Design review of a minibinder against a bacterial mRNA interferase

The starting design was a helical minibinder of 92 residues, modelled across a loop and a neighbouring helix of its target, a bacterial mRNA interferase.

Target sequence: MMRRGDIHAVDLDPGRGSEANKRRPAIIVSNDAANATAARLGRGVLTVVPVTSNIDRVYPFQVLLPAAVTGLARDSKAQAEQVRSIAVERVGERLGVVPNAIMLEVADALRLHLGL

Starting design: STEAAKRIAKFRKSPEGRKVLKKLAGLKLDAKEREKLSSEDMSPEIHVKFWFQRAARREKEGGEAALLAFLDRNPAAIIEFAKAAGIPLDVN

Folding the sequences together gives this model.
């Protein structure tokens, strides 16, 4: 089940330049009607925000994701500037969930980055 | 880290910290500043303005409680707000 706010392992390769790459956690940020349709059909796209455990700096387009409240193995951050469309086939196992209060901040970071 | 978090919490509750947050709430970014979209490449002044937009949106949608929760979750924002206002973070 792939729901907005869930964290899944996602295959982000190949990447170019400064793009997030490799298999890593990502937050599903697309709406659940679209998510359910892609899951039911086994094809289509989802929108995700990649996650990294490199939290040396947290910039304004990024959101801290504490392990204790998300179920991630390590404290991490969401990189809203790395938001991207992916094929549903790239979505792997569920690793955790972003609490609603933190999802509001993910939405804010996306609005800021996208100029909305 | 733990020391920084304690200092940020103290600043957030202080009269000085609340004054900084209110003063910075009035700042605005023009479209050109928003077009500088890589967080890692932007100047510290632009970082503080963007953190400020994040904080202002939480306050607009959830009031003071939401603003305080945002600050608790975002120590980087408090550090940058204090630096921009010239307010020391640790006065033990």
């Amino acid at each position: 089940m792939m729901r907005r706010g869930d964290i899944h392992a996602v295959d982000l390769d190949p990447g170019r330049g400064s793009e997030a790459n490799k298999r890593r956690p990502a937050i599903i940020v697309s709406n659940d009607a679209a998510n359910a349709t892609a899951a039911r059909l086994g094809r289509g796209v989802l929108t995700v925000v990649p996650v990294t455990s490199n939290i040396d700096r947290v910039y304004p387009f990024q959101v801290l994701l504490p392990a204790a409240v998300t179920g991630l193995a390590r404290d991490s951050k969401a990189q809203a500037e790395q938001v991207r469309s992916i094929a549903v086939e790239r979505v792997g196992e569920r690793l955790g969930v972003v609490p609603n209060a933190i999802m509001l901040e993910v939405a804010d970071a996306l609005r800021l980055h996208l100029g909305l | 880290s733990t020391e920084a978090a304690k200092r940020i919490a103290k600043f957030r509750k202080s009269p000085e910290g609340r004054k900084v947050l209110k003063k910075l709430a009035g700042l605005k970014l023009d479209a050109k500043e928003r077009e500088k979209l890589s967080s890692e490449d932007m100047s510290p002044e632009i970082h503080v303005k963007f953190w400020f937009q994040r904080a202002a949106r939480r306050e607009k949608e959830g009031g003071e409680a939401a603003l305080l929760a945002f600050l608790d979750r975002n120590p980087a924002a408090i550090i940058e707000f204090a630096k921009a206002a010239g307010i020391p973070l640790d006065v033990n």

Binder Ser39, Glu40 and Met42, in a loop, and His47, Phe50 and Trp51, on helix 4, gathered around the target loop from Val58 to Phe61. Binder Arg54, Arg57, Arg58, Arg73 and Asn74 faced the target helix carrying the acidic Glu105 and Asp108. Every structure and binding effect described here was computed, not measured.

1. The change p.Arg58Asn replaced a helix 4 arginine that formed a salt bridge with target Asp108. For this candidate, predicted binding was far lower than for the starting design. No reliable placement on the target emerged, probably because a short, neutral amide could not replace the charge pair.

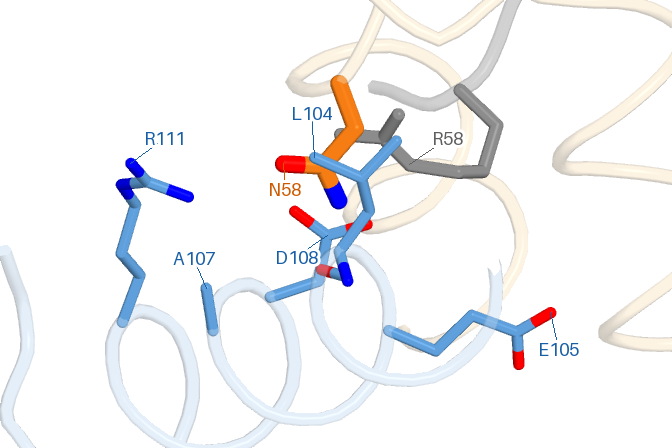
Binder p.Arg58Asn near target Leu104, Glu105 and Asp108, with the old side chain gray, the new one orange and target residues blue. Each close-up shows one of several predicted models, with close polar atoms joined by dashes; some don't hold up in repeat predictions, and the text doesn't count them.

2. In p.Trp51Phe, a smaller ring replaced the helix 4 tryptophan lying against target Val58, Tyr59 and Pro60. The prediction flagged it as probably much looser than the working design, still the starting sequence. Its contacts were unresolved, but phenylalanine may have covered too little of the loop.

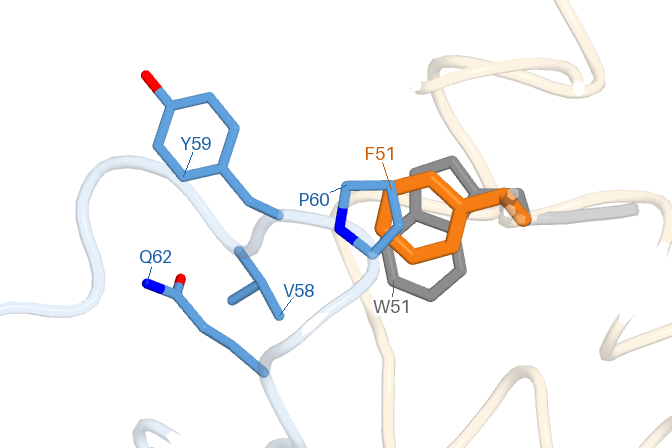
Binder p.Trp51Phe beside target Val58, Tyr59 and Pro60.

3. The change p.Arg58Tyr put an aromatic ring in place of the arginine paired with target Asp108. When it was applied, contact with the target was expected to weaken sharply. The binder's position became uncertain, suggesting that bulk and a hydroxyl were no substitute for positive charge.

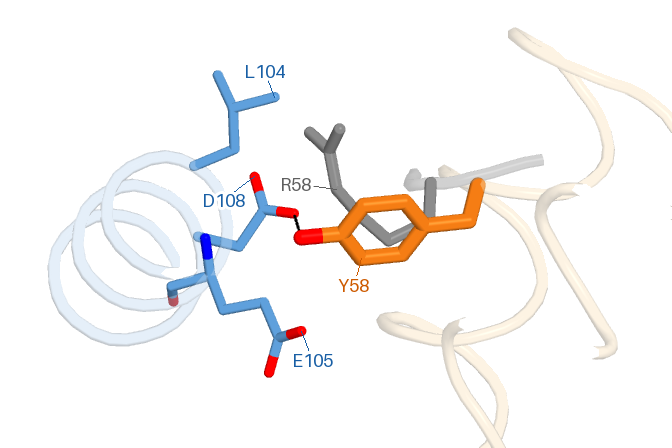
Binder p.Arg58Tyr beside target Leu104, Glu105 and Asp108.

4. The change p.Glu40Lys reversed the charge of a binder loop residue that rested on target Tyr59, close to target Glu81. Predicted binding was higher, and this candidate became the working design. Lys40 held no consistent contact, and binder Met42 lost its packing against target Phe61. The gain therefore probably came from relieving repulsion between the two glutamates.

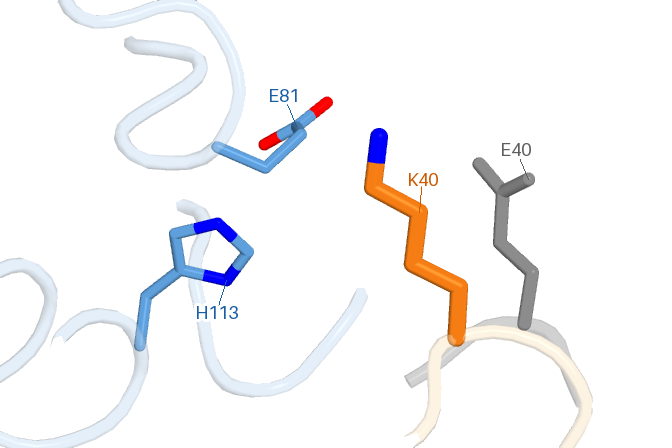
Binder p.Glu40Lys with target Glu81 and His113.

5. The change p.Arg12Leu altered a helix 1 residue with no lasting target contact. It was flagged in the prediction as probably far looser than the working design, and no dependable bound arrangement was found. Interface contacts did not explain this, though an effect on the binder's own fold was possible.

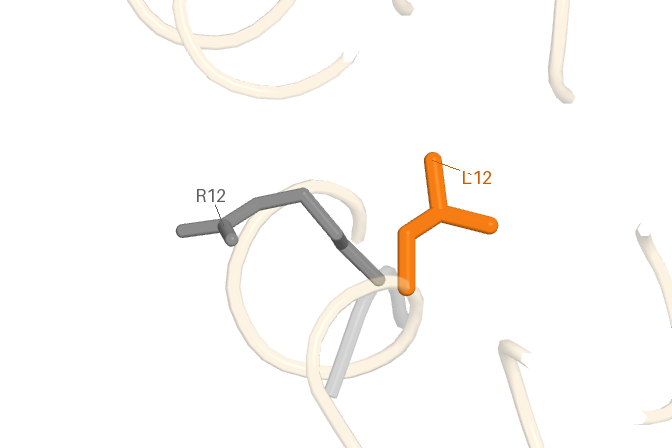
Binder p.Arg12Leu, with no target residue near enough to draw.

6. In p.Asn74Lys, lysine replaced a helix 5 asparagine that hydrogen-bonded to target Glu105. With this applied, the modelled association weakened greatly, and the new contacts could not be assigned. Although its charge complemented the glutamate, lysine may have been too long for a site already flanked by binder arginines.

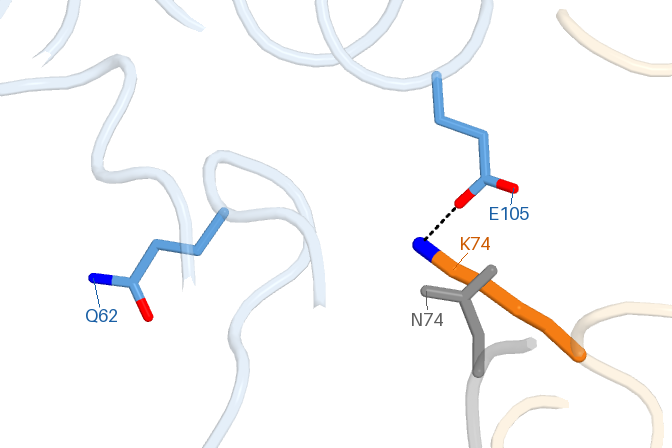
Binder p.Asn74Lys beside target Gln62 and Glu105.

7. The change p.Phe70Met exchanged a helix 5 ring that only grazed target Glu105 for a flexible chain. Computed binding was much lower, with no settled position on the target. So slight a contact hardly explained the loss; the ring may have braced the binder's helices.

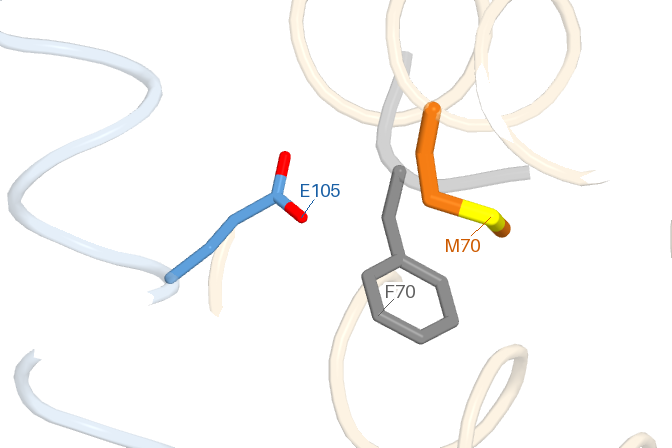
Binder p.Phe70Met beside target Glu105.

8. The change p.Arg58Gln placed a neutral amide where arginine had bridged to target Asp108. The prediction marked it as probably much looser than the working design. Gln58 merely brushed target Glu105 and the salt bridge was gone, which again pointed to a need for charge as well as reach.

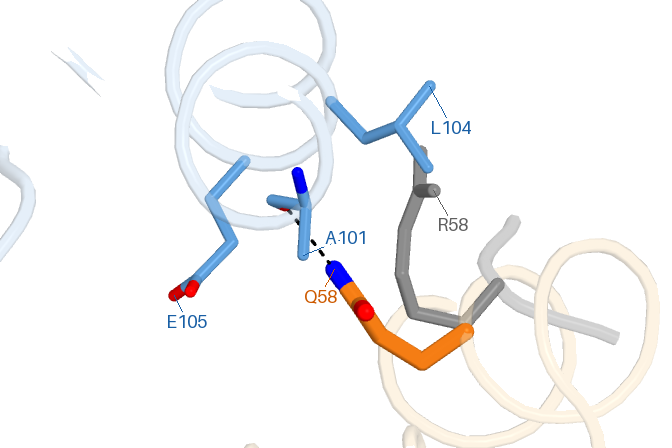
Binder p.Arg58Gln near target Ala101, Leu104 and Glu105.

9. The change p.Arg54Gly removed a helix 4 side chain that hydrogen-bonded to the target backbone at Pro60 and Gln62, paired with Glu105 and lay against Leu112. Once it was applied, binding was expected to fall steeply. No clear complex formed in the model. Glycine presumably gave up a link between the target's loop and helix, and may also have loosened helix 4.

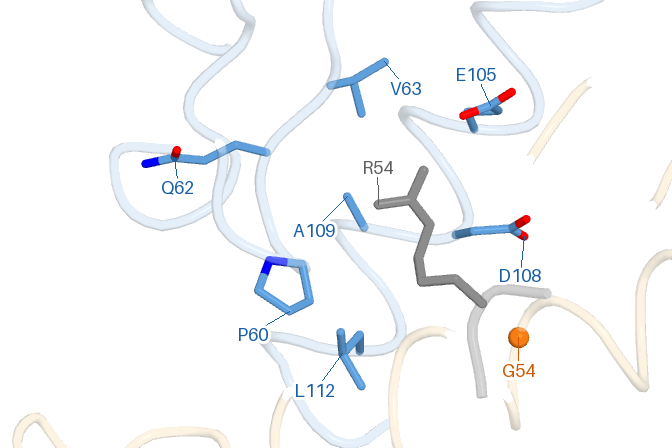
Binder p.Arg54Gly among target Pro60, Gln62, Glu105 and Leu112.

10. In p.Arg73Tyr, tyrosine replaced a helix 5 arginine that lay along target Glu105 and formed a salt bridge with it. For this change, predicted binding was far lower. The docking was uncertain, plausibly because a neutral ring could not balance the glutamate's charge.

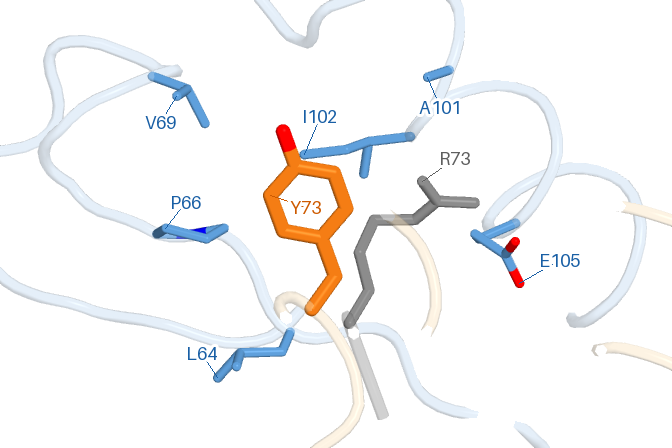
Binder p.Arg73Tyr near target Leu64, Ile102 and Glu105.

11. The change p.Arg73Glu made that same partner of target Glu105 acidic. It was flagged as probably far looser than the working design in the computation, with no trustworthy geometry. Like tyrosine, glutamate forfeited the salt bridge, and it likely added repulsion.

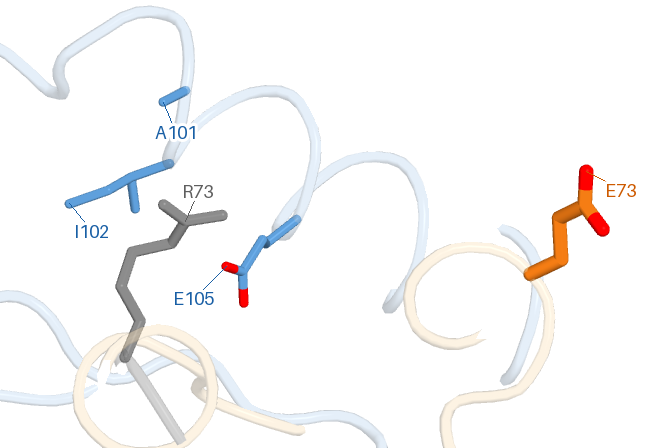
Binder p.Arg73Glu near target Ala101, Ile102 and Glu105.

12. The change p.His47Trp enlarged a helix 4 residue that sat against target Tyr59 and Pro60 and, in the working design, hydrogen-bonded to target Arg57. When it was applied, contact was predicted to weaken greatly. The binder could not be placed with confidence; the larger ring may have crowded the loop while sacrificing the hydrogen bond.

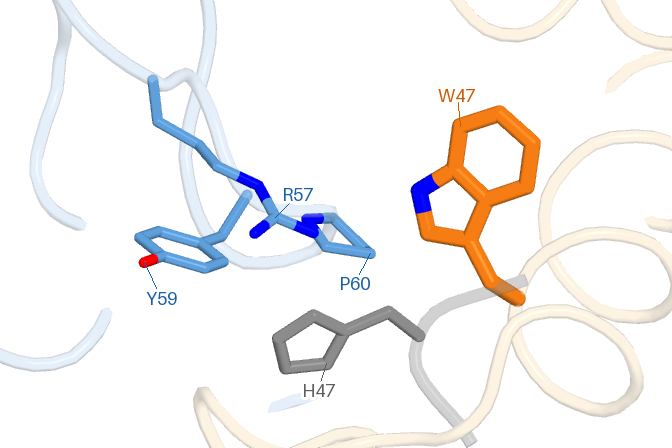
Binder p.His47Trp beside target Arg57, Tyr59 and Pro60.

13. The change p.Arg58Pro introduced proline at the helix 4 position paired with target Asp108. Expected binding was much lower, and the interface was left undefined. Proline may have distorted the helix, but the loss shared by all the replacements here was the positive charge.

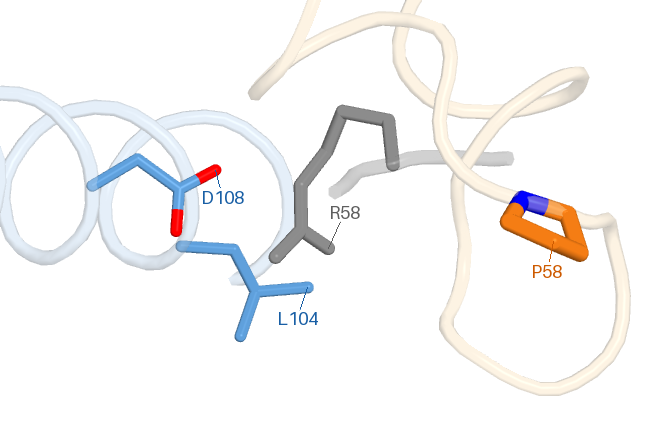
Binder p.Arg58Pro beside target Leu104 and Asp108.

14. In p.Arg54His, histidine replaced the arginine linking the target's Pro60 and Gln62 backbone to Glu105 and Leu112. The prediction flagged it as probably much looser than the working design. It yielded no convincing placement, likely because a short, mostly neutral ring could not span those partners.

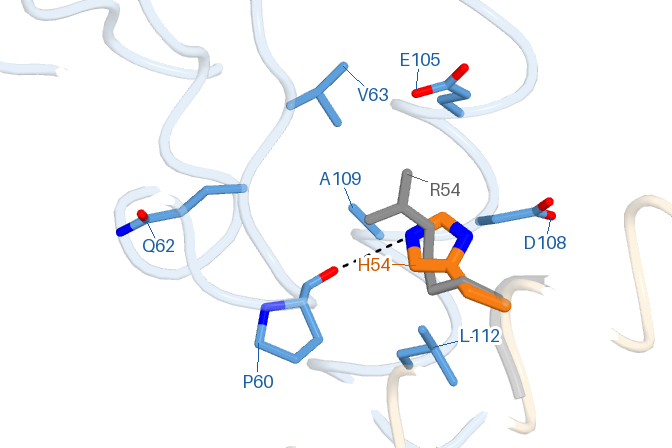
Binder p.Arg54His among target Pro60, Gln62, Glu105 and Leu112.

15. The change p.Trp51Phe recurred, now with binder Lys40 present, at the tryptophan still covering target Val58, Tyr59 and Pro60. With it applied, contact was again expected to weaken sharply. The complex remained ill defined, suggesting that the broad indole mattered with either charge at binder position 40.

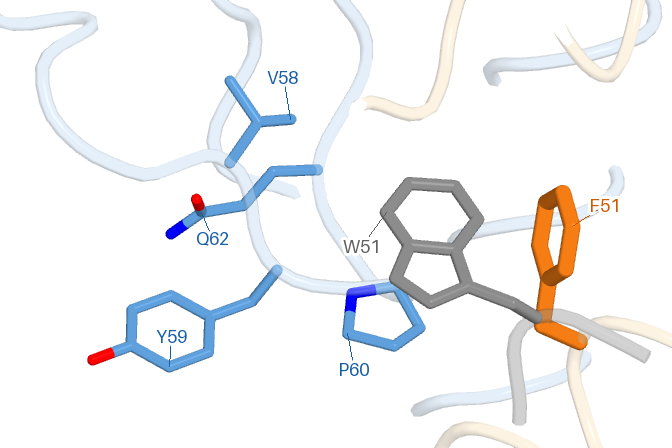
Binder p.Trp51Phe with target Val58, Tyr59, Pro60 and Gln62.

16. The change p.Pro75Ala replaced a helix 5 proline that only skimmed target Leu64. For this candidate, predicted binding was far higher, and it became the working design, retaining Lys40. Ala75 had no stable target contact, but binder Ser39 gained packing against target Phe61, and binder Lys40 against target Tyr59 and Phe61. Binder Arg73 stopped packing along target Glu105 while keeping its salt bridge. Alanine suits a helix and restores a backbone NH, so it may have let the binder seat better.

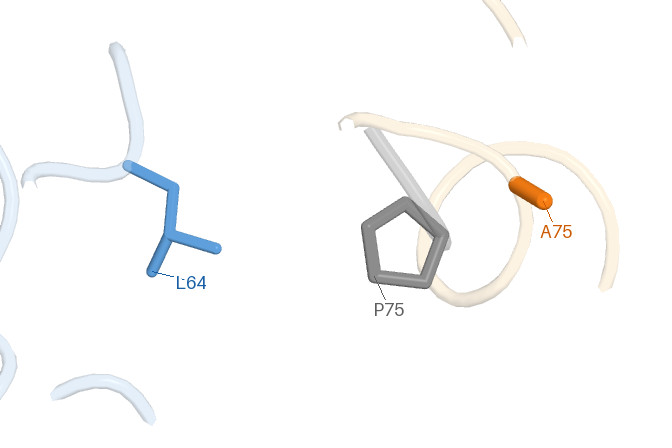
Binder p.Pro75Ala near target Leu64.

17. The change p.Phe50Tyr added a hydroxyl to the helix 4 ring resting on target Pro60 and Leu112. Its predicted binding was probably indistinguishable from that of the working design, which kept Phe50. Tyr50 touched the same residues, suggesting that the ring did the work and the hydroxyl was simply tolerated.

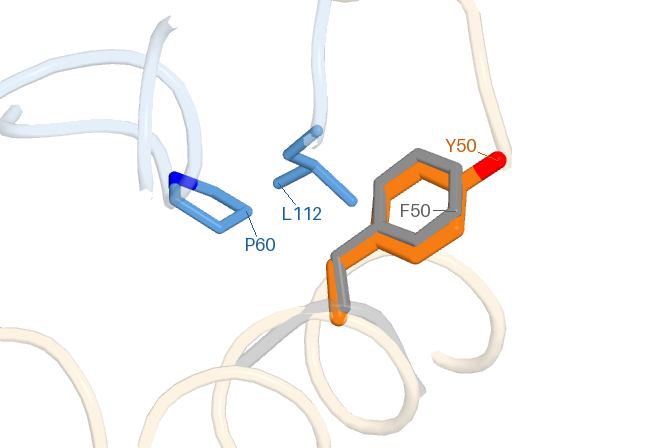
Binder p.Phe50Tyr beside target Pro60 and Leu112.

The best design overall was p.Glu40Lys/p.Pro75Ala, with a confidently modelled interface and far better predicted binding than the start.

Final design: STEAAKRIAKFRKSPEGRKVLKKLAGLKLDAKEREKLSSKDMSPEIHVKFWFQRAARREKEGGEAALLAFLDRNAAAIIEFAKAAGIPLDVN

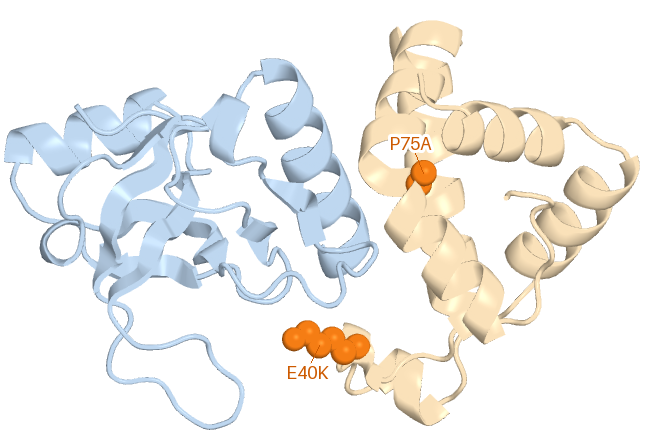
The final complex, with the target pale blue, the binder pale orange and the side chains of p.Glu40Lys/p.Pro75Ala as orange spheres.

Against the target helix, the predictions favored long, positive side chains: binder Arg54 and Arg73 for target Glu105, and binder Arg58 for target Asp108. Arg54 also reached the target backbone at Pro60 and Gln62, while the compact amide of binder Asn74 served Glu105 better than lysine.

Over the target's Val58 to Phe61 loop, they favored closely fitted binder rings: histidine at 47, phenylalanine or tyrosine at 50, and tryptophan at 51. Binder Ser39 and Lys40 added packing there. In the final model, binder Glu80 paired with target Arg57 and binder Phe81 lay against target Arg57 and Tyr59, though neither position was varied.

The predictions disfavored an acid at binder position 40, near target Glu81, and proline at 75. They also went against giving up the arginines at 54, 58 or 73, enlarging His47 or shrinking Trp51. Sparse contact did not make a position safe to change, since binder Arg12 and Phe70 were both strongly favored over the replacements tried.